# A Nanobody Against a YaiI/YqxD Family Protein: Reading the Interface Residue by Residue

The target is a YaiI/YqxD family protein from Eubacteriaceae, possibly one domain of it: MKIIVDNDTTPRDQRKLCDTLSKECHIPAEGVSGLSSDDEHYKEDRRAQIAEILTLEDIVVTGDFELAQDLLPEALAVVSPEGIVITPANINTLLYERYLREKNPPKALSREAAARRHHDEIDRFTTILLDLIAPLDTTYYE

The starting binder is a nanobody (VHH): EVQLVESGGGVVQPGGSLRLSCVASRISVSSRMMAWYRQTPGNQRDWLATIFSSGGLLYADSVKGRFTVSRDNAKNTVYLQMNSLRPEDTALYYCRDGNTGYWGQGTLVTVSS

A model of the two together, with the target as the first chain:
Amino acid sequence: MKIIVDNDTTPRDQRKLCDTLSKECHIPAEGVSGLSSDDEHYKEDRRAQIAEILTLEDIVVTGDFELAQDLLPEALAVVSPEGIVITPANINTLLYERYLREKNPPKALSREAAARRHHDEIDRFTTILLDLIAPLDTTYYE
Amino acid sequence: EVQLVESGGGVVQPGGSLRLSCVASRISVSSRMMAWYRQTPGNQRDWLATIFSSGGLLYADSVKGRFTVSRDNAKNTVYLQMNSLRPEDTALYYCRDGNTGYWGQGTLVTVSS
């Protein structure tokens, strides 16, 4: 098991949490970033880098729901930085909700409300990662 | 199999304190990740605090500065010291073994006047 982090869409605090879990739980964490300077090649480079290292036992962290959709059949789990486990059952809803927000952006939150939302997102994200890395061992004599 | 037994829950007024205990059997708490969670009716379990095998600590922002996790290796016990309790802290509190994912049965904390 390893954690693959999409650095381009994962905020600093979530990346630091992945590093803490990697250190404390002895789970490799690998950051991936696009190399190209244009949008189309940049996303393809990032996807290609993930594809080279991804296994069905790995967790992917990304805020790019289109990338998440492509990775769902290839990963143990795909998790958003705001603390959503992305699944075949919810991905279409997530894509649609993002589309709506882009058409009608919500009003800016107050500084207090934005900080509270940020803390809630980190706590949800932490909860999900801790649940995913908690192995069940049924080995007879190990 | 792993068994975790929580205790120390009860009724307390706002601003009060409680210490929860989680006694483990068939595992040693000293060499593993141990965590506290809570659950309110109709909601998923919320993570609160983790103590890593190294002794490193991690807290949810909602409880940071109010709650403290610790362990006593001689008693094979993990503690959650809860201070400055609020009505919003009313929940069923769970201990979890992070290596196996097993849960305790929970202990109820009620914060009301």
């Amino acid at each position: 098991m390893k954690i693959i982090v999409d650095n381009d869409t994962t905020p600093r605090d979530q990346r630091k949490l992945c590093d803490t879990l990697s250190k404390e739980c002895h789970i490799p964490a690998e950051g991936v970033s696009g190399l190209s300077s244009d949008d189309e090649h940049y996303k393809e480079d990032r996807r290609a880098q993930i594809a080279e290292i991804l296994t069905l036992e790995d967790i992917v962290v990304t805020g790019d729901f289109e990338l998440a959709q492509d990775l769902l059949p290839e990963a143990l789990a795909v998790v958003s930085p705001e603390g959503i486990v992305i699944t075949p059952a919810n991905i279409n809803t997530l894509l649609y909700e993002r589309y709506l927000r882009e058409k009608n952006p919500p009003k800016a939150l107050s500084r207090e409300a934005a900080a509270r939302r940020h803390h809630d997102e980190i706590d949800r994200f932490t909860t999900i990662l801790l649940d995913l890395i908690a192995p069940l061992d049924t080995t007879y004599y190990e | 199999e792993v068994q975790l037994v929580e205790s120390g829950g009860g009724v307390v007024q706002p601003g009060g304190s409680l210490r929860l205990s989680c006694v483990a059997s068939r595992i040693s708490v000293s060499s593993r990740m141990m965590a506290w969670y809570r659950q309110t009716p109709g909601n998923q379990r919320d993570w609160l605090a983790t103590i890593f095998s190294s002794g490193g600590l991690l807290y949810a922002d909602s409880v940071k500065g109010r709650f403290t996790v610790s362990r006593d290796n001689a008693k094979n016990t993990v503690y959650l010291q809860m201070n400055s309790l609020r009505p919003e802290d009313t929940a069923l509190y769970y201990c979890r073994d992070g290596n196996t994912g097993y849960w305790g049965q929970g202990t109820l904390v009620t914060v009301s006047s």

Every structure and every binding outcome here is computed from models, not measured, so each effect is best read as a prediction.

## CDR2 beside E24

The first mutant carries S28D in CDR1 and G56S in CDR2. S28 makes no steady contact with the target, and G56 only grazes the target's E24. The mutant ranks higher than the starting design, so both substitutions are carried forward. S56 now hydrogen-bonds to E24, while D28 still touches nothing steadily; the binder's M33 also gains packing on I133. A small polar side chain probably suits the acidic E24, though the two substitutions were never separated.

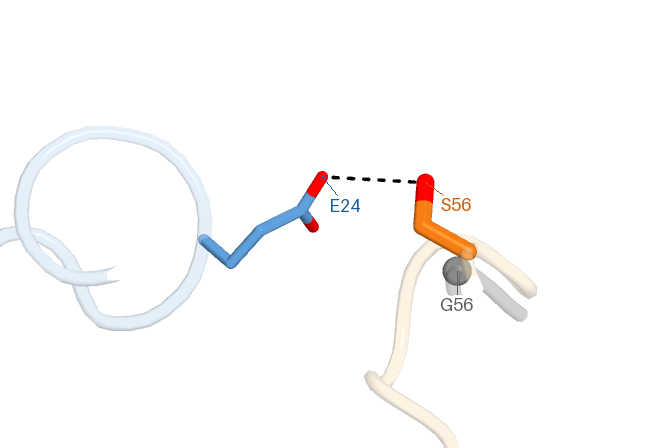
Close-up of G56S, with the old side chain in gray, the new one in orange and the target's E24 in blue. Each close-up shows one of several predicted models, with close polar atoms joined by dashes; some don't hold up in repeat predictions, and the text doesn't count them.

The next mutant combines S54N, S56I and L58S, all in CDR2. S54 and S56 both hydrogen-bond to E24, and L58 lightly brushes L17 and T126. It ranks far lower, and the working design stays as it was. The model finds no placement it trusts, so there are no new contacts to read. I56 cannot offer E24 a side-chain hydrogen bond, which may contribute.

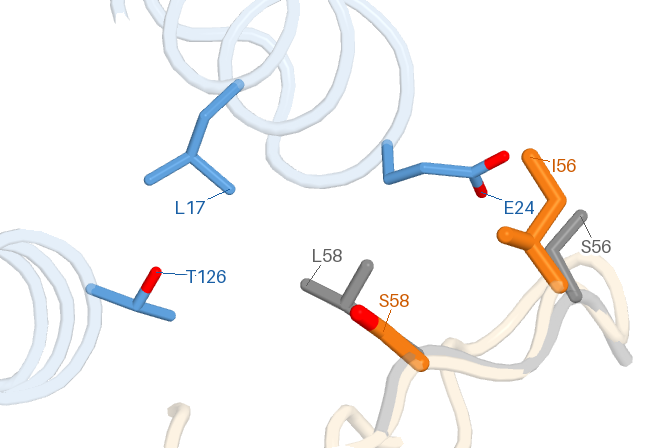
Close-up of S56I and L58S, laid onto the earlier design's pose, with the target's L17, E24 and T126.

S54L then comes with T100F in CDR3. S54 holds its hydrogen bond to E24, and T100 packs against the target's Y140. By the model, this mutant is far less likely to bind, and it is set aside. Its pose is too uncertain to interpret; a plausible factor is that leucine replaces a polar partner of E24 with a greasy side chain.

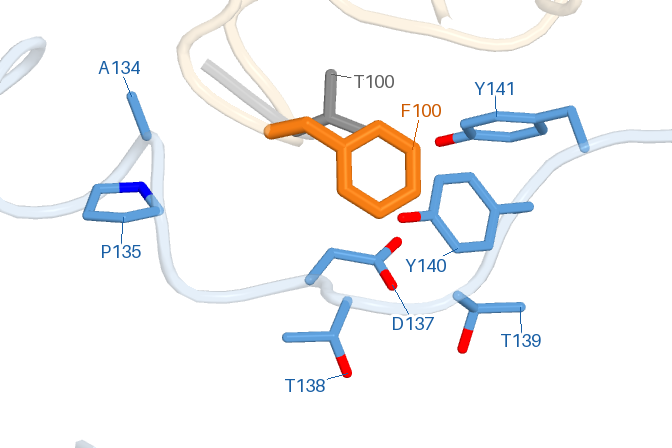
Close-up of T100F, with the target's A134, P135, D137, T138, T139, Y140 and Y141.

## CDR2 and CDR3 across the target's helices

Another mutant brings T50R, S54L and G98Y together. In the working design T50 makes slight contact with L130, S54 hydrogen-bonds to E24, and G98 lies lightly against I133 and A134. The mutant is predicted to bind much more weakly and is not kept. Yet its different pose is full of contacts: R50 forms a salt bridge with D123 and a hydrogen bond to T126, L54 reaches E24 through its backbone, and Y98 packs on T127 and L130 while hydrogen-bonding to D131 and to the backbone of T127. These contacts do not explain the drop.

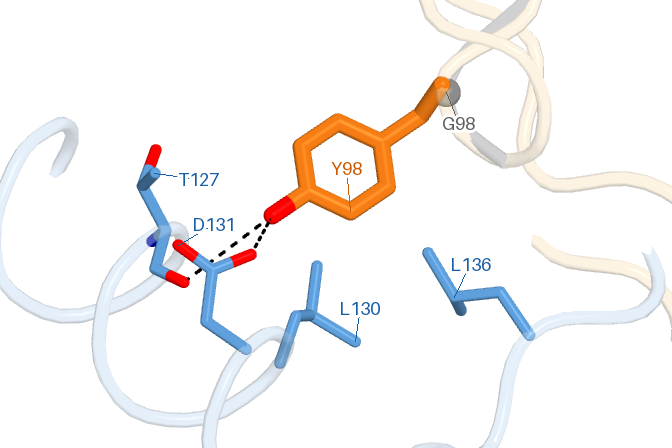
Close-up of G98Y, with the old binder laid onto the new pose and the target's T127, L130, D131 and L136.

F52R and T100N come next. F52 packs on L21, E24 and C25, and T100 on Y140. The mutant ranks far lower, leaving the working design unchanged. No reliable pose emerges. Arginine's charge probably sits poorly beside L21 and C25, even with acidic E24 nearby, but T100N may share the blame.

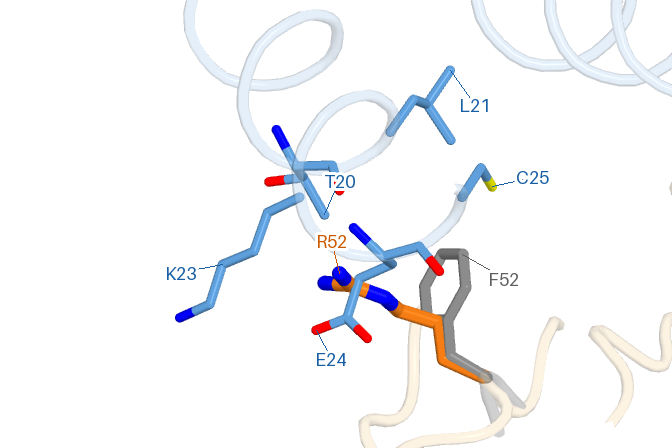
Close-up of F52R, laid onto the earlier design's pose, with the target's T20, L21, K23, E24 and C25.

In the L58Y, N99Y and T100I mutant, the residues replaced are L58, with its light contact to L17 and T126; N99, which just reaches P135; and T100, packed on Y140. The model rates this combination far less likely to bind, so it goes no further. Its placement is unresolved. Two added tyrosines bring considerable bulk, which may be hard to fit, but the three substitutions cannot be told apart.

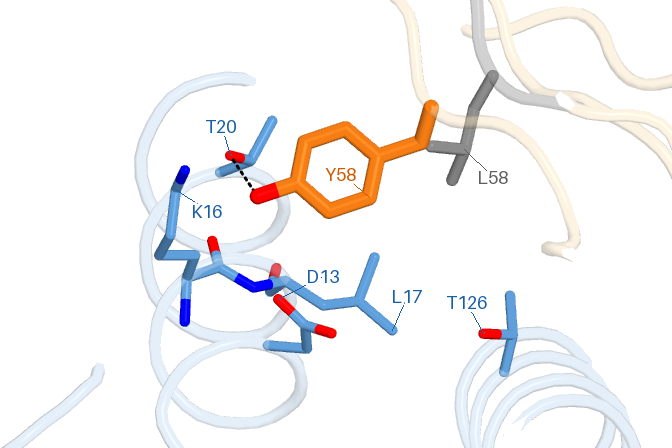
Close-up of L58Y, with the target's D13, K16, L17, T20 and T126.

T50M, R96Q and Y102R follow. T50 touches L130 lightly, R96 forms a salt bridge with D131, and Y102 packs on L136. This mutant ranks lower, and the working design stands. M50 does pack on L130, and S62 gains hydrogen bonds to D123, but Q96 only skims A134 and R102 finds no steady partner. M33 also loses L130 and I133. Neutral glutamine cannot replace the salt bridge to D131, a likely part of the loss.

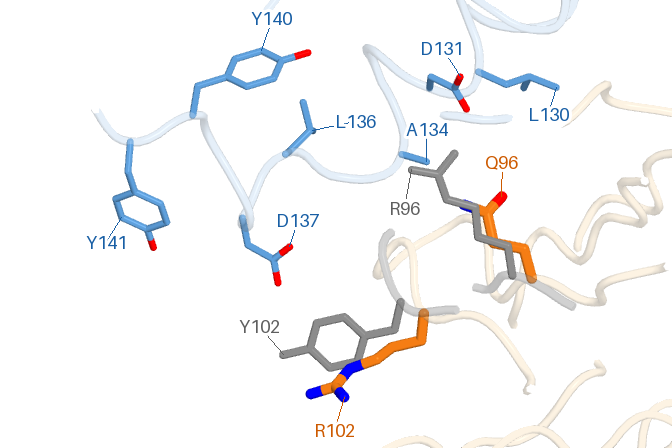
Close-up of Y102R and R96Q, with the target's L130, D131, A134, L136, D137, Y140 and Y141.

The pair F52Q and Y102T alters two packing residues: F52, against L21, E24 and C25, and Y102, against L136. Predicted binding is much weaker, and neither substitution is retained. The model offers no dependable pose. Both replacements are smaller and lack an aromatic ring, so lost packing is a reasonable suspicion.

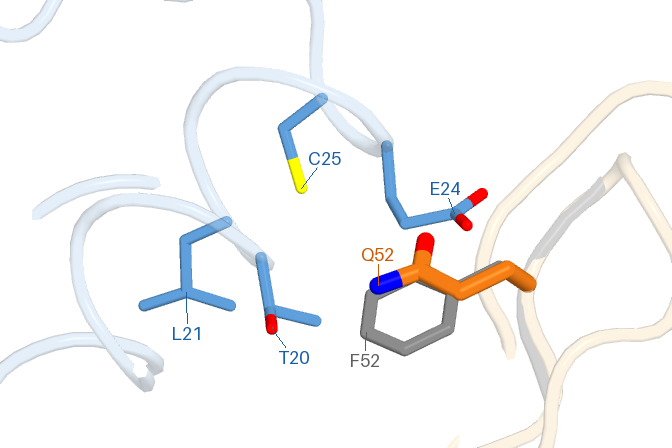
Close-up of F52Q, laid onto the earlier design's pose, with the target's T20, L21, E24 and C25.

L58W and T100L enlarge two side chains: L58, near L17 and T126, and T100, packed on Y140. The mutant ranks far lower and is dropped. With no confident arrangement to inspect, the cause stays open, although tryptophan's size may be awkward at position 58.

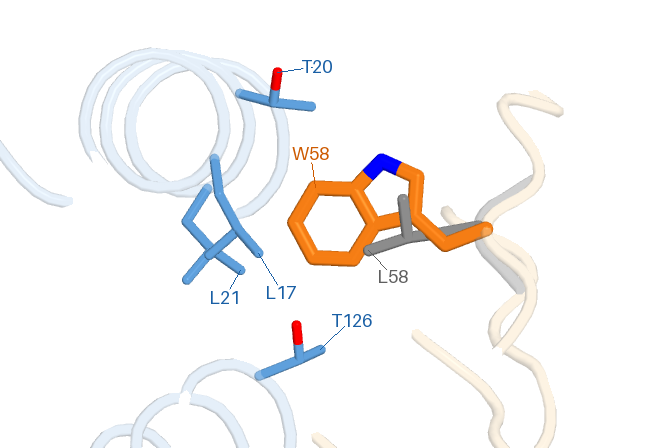
Close-up of L58W, with the target's L17, T20, L21 and T126.

## CDR1 and the middle of CDR2

D28I and S53P change two residues that make no steady contact with the target. The mutant is less likely to bind, by the model, so D28 and S53 remain. I28 and P53 also stay out of contact. Elsewhere, L58 gains packing on L17 while F52 loses C25, a mixed exchange that does not clearly account for the result.

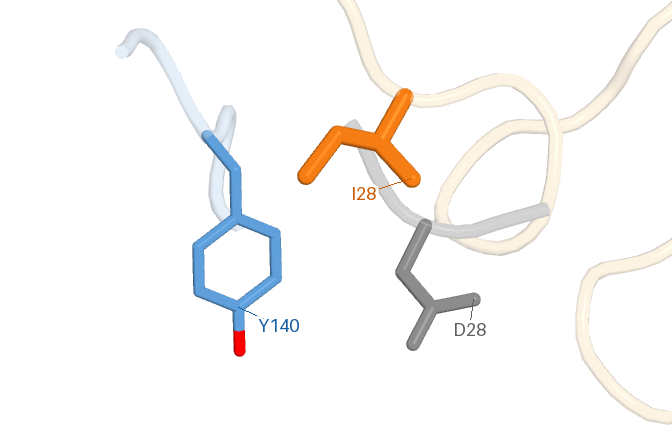
Close-up of D28I, with the target's Y140.

M33W, F52Y and G98M then reach into the core of the interface. M33 packs on C25, L130 and I133; F52 on L21, E24 and C25; G98 lies lightly against I133 and A134. The result is a far lower rank, and the working design is unchanged. The pose cannot be trusted. Tyrosine keeps the ring of F52 but adds a polar hydroxyl, and tryptophan is much bulkier than methionine; either could disturb the packing.

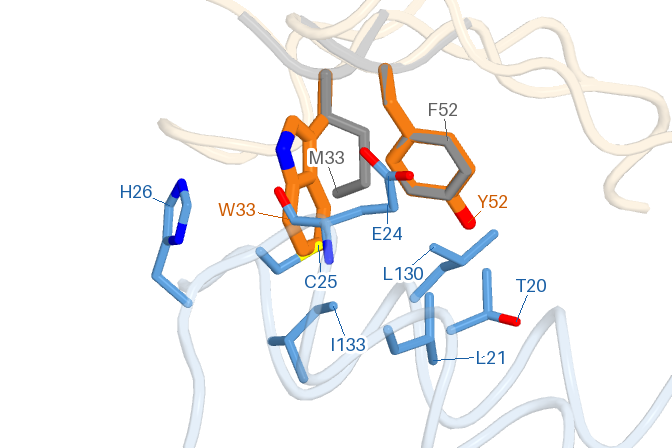
Close-up of M33W and F52Y, laid onto the earlier design's pose, with the target's T20, L21, E24, C25, H26, L130 and I133.

## The E24 contacts and the target's C-terminal end

S56R, T100F and Y102H are tried together. S56 hydrogen-bonds to E24, T100 packs on Y140, and Y102 packs on L136. The mutant is predicted to bind more weakly and is not adopted. R56 packs on T20 and E24 but no longer makes the hydrogen bond, while F100 and H102 touch nothing steadily. The lost contacts at all three positions probably matter, in unknown proportion.

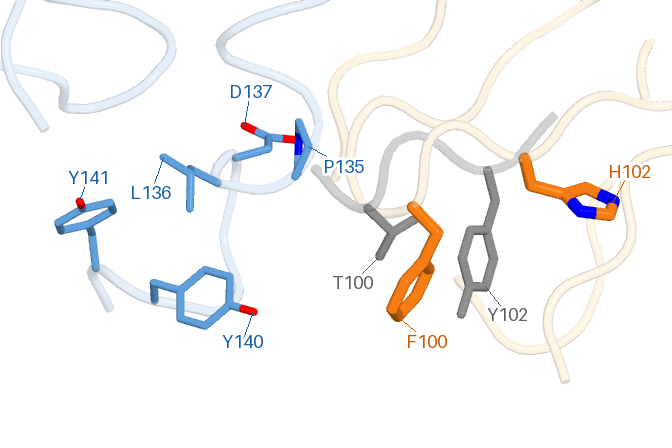
Close-up of T100F and Y102H, with the target's P135, L136, D137, Y140 and Y141.

D28S, R32H and S54G follow. D28 and R32 have no steady target contact; S54 has its hydrogen bond to E24. This mutant ranks lower, so all three original residues stay. S28 and H32 remain out of contact, G54 makes none, and M33 loses L130 and I133. Glycine has no side chain with which to hold E24, a likely contributor.

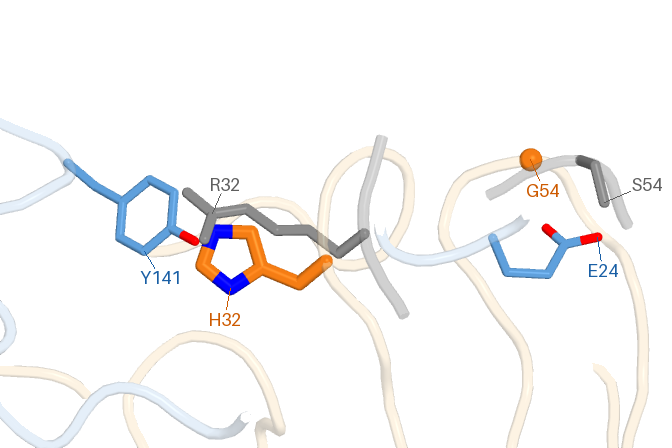
Close-up of S54G and R32H, with the target's E24 and Y141.

F52L, L58F and Y102L rearrange greasy side chains: F52 packs on L21, E24 and C25, L58 brushes L17 and T126, and Y102 packs on L136. The model puts this mutant far below the working design, which is retained. It yields no credible pose. Leucine is smaller than phenylalanine and has no ring, so it may fill the space at position 52 less well.

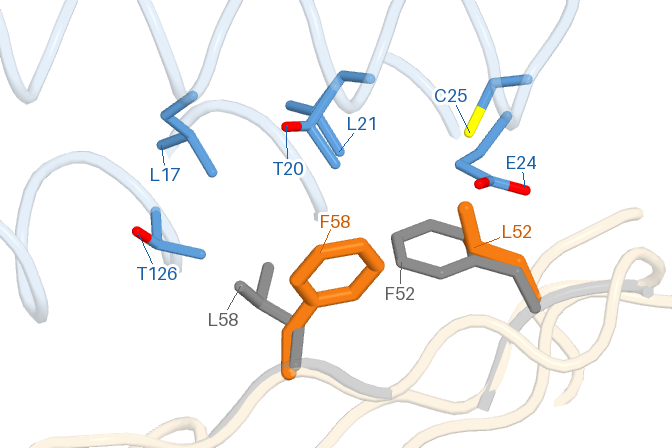
Close-up of F52L and L58F, laid onto the earlier design's pose, with the target's L17, T20, L21, E24, C25 and T126.

R32H and S53P involve two residues without steady target contact. The mutant ranks about level with the working design, and the substitutions are not carried forward. H32 and P53 still touch nothing steadily. L58 gains L17, while M33 loses L130 and F52 loses C25; these shifts may roughly offset one another.

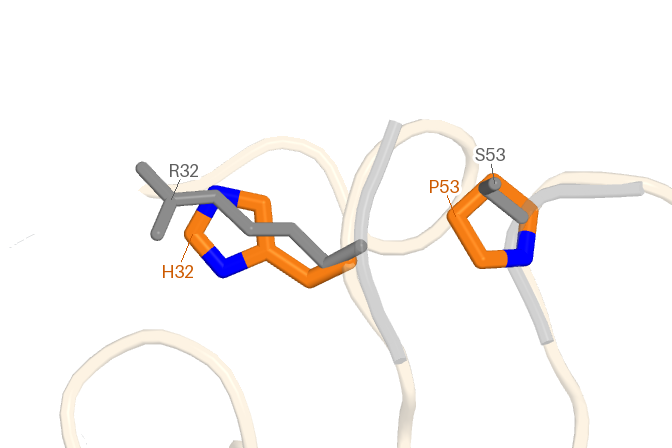
Close-up of R32H and S53P, with no target residue close enough to be drawn.

## CDR3 against the target's loop

G98W, T100I and Y102Q all fall in CDR3. G98 makes slight contact with I133 and A134, T100 packs on Y140, and Y102 on L136. The mutant ranks higher and becomes the working design, with all three substitutions. In a shifted pose, W98 packs on C25, I133, A134 and P135 and hydrogen-bonds to the backbone of L130. I100 packs on T138, Q102 has no steady contact, and S62 gains hydrogen bonds to D123. M33 loses L130 and I133, and F52 loses C25. Tryptophan's large aromatic surface probably more than repays those losses, though the substitutions were made together.

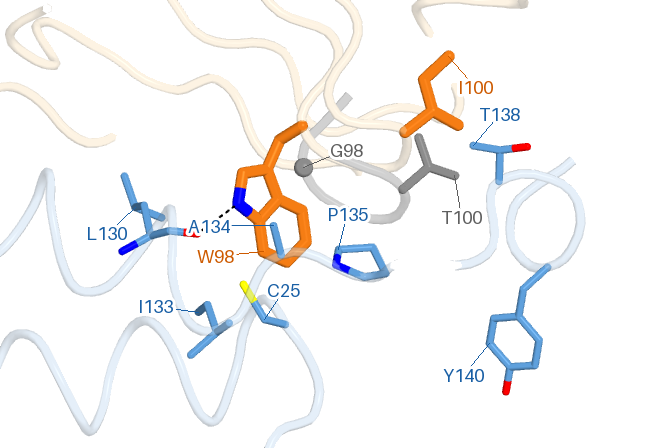
Close-up of G98W and T100I, with the target's C25, L130, I133, A134, P135, T138 and Y140.

Onto this design go S31T, S53P and I100T. S31 and S53 make no steady contact, whereas I100 packs on T138. The model considers the mutant less likely to bind, and I100 stays. T100 only grazes T138, T31 and P53 remain out of contact, and W47 loses its backbone hydrogen bond to T127, although L58 gains L17. Threonine is smaller and more polar than isoleucine, which may explain the thinner packing.

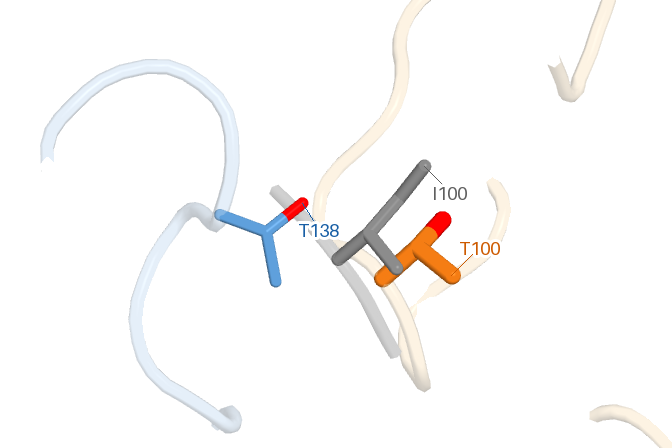
Close-up of I100T, with the target's T138.

S31Y, F52L and N99Y form the last mutant. S31 has no steady contact, F52 packs on L21 and E24, and N99 lightly meets P135. It ranks far lower, and the working design holds. Again there is no pose to rely on; the loss of the phenylalanine ring is a possible factor, alongside two bulky tyrosines.

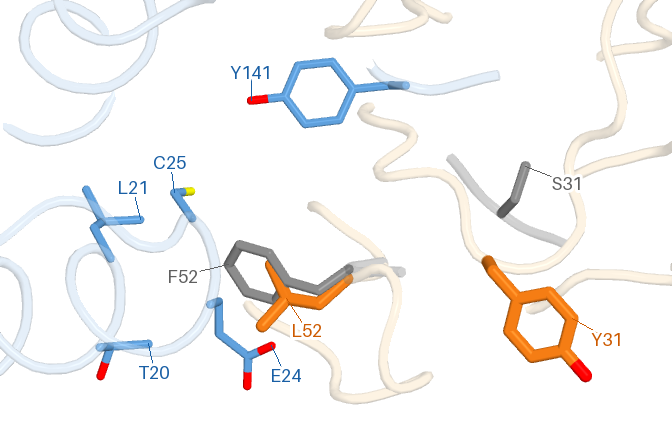
Close-up of F52L and S31Y, laid onto the earlier design's pose, with the target's T20, L21, E24, C25 and Y141.

The overall best is therefore the design with S28D, G56S, G98W, T100I and Y102Q. It ranks far higher than the starting design, with moderate confidence in its modelled interface: EVQLVESGGGVVQPGGSLRLSCVASRIDVSSRMMAWYRQTPGNQRDWLATIFSSGSLLYADSVKGRFTVSRDNAKNTVYLQMNSLRPEDTALYYCRDWNIGQWGQGTLVTVSS

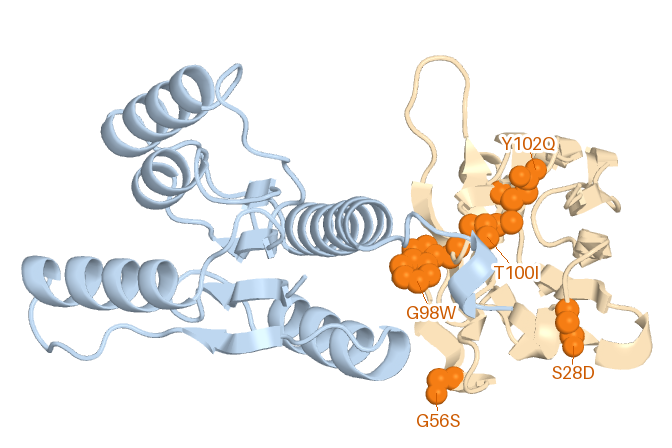
The whole final complex, with the target in pale blue, the binder in pale orange and the side chains that differ from the start as orange spheres.

## What this target wants from a binder

The predictions favor a large aromatic side chain at position 98, where W98 covers C25, I133, A134 and P135. Tyrosine and methionine did not succeed there, but each came with other substitutions, so size or greasiness alone is no guarantee.

Next to E24, they favor small polar residues: serine at both 54 and 56. Asparagine, leucine and glycine at 54, and isoleucine and arginine at 56, all appeared in lower-ranked mutants. Position 52 seems to want phenylalanine against L21 and E24; arginine, glutamine, tyrosine and leucine all accompanied large drops, never alone. L58 is also best left in place, since serine and the aromatics fared badly in combination.

R96 should keep its positive charge for D131, a lesson resting on one combined mutant. I100 looks useful beside W98, yet T100I also appeared in a much weaker mutant, so its value may depend on context. Y102 seems dispensable once W98 is present, as Q102 makes no steady contact.

M33 on C25, W47 on T126, T127 and L130, D61 with H119, and S62 with D123 complete the modelled interface. W47, D61 and S62 were never varied, so their importance is inferred from contacts alone. D61 also sits near the like-charged D123, a possible weak point. What to avoid, on these predictions, is removing the polar partners of E24, replacing F52, or crowding position 58; S53P offers no gain in any combination tried.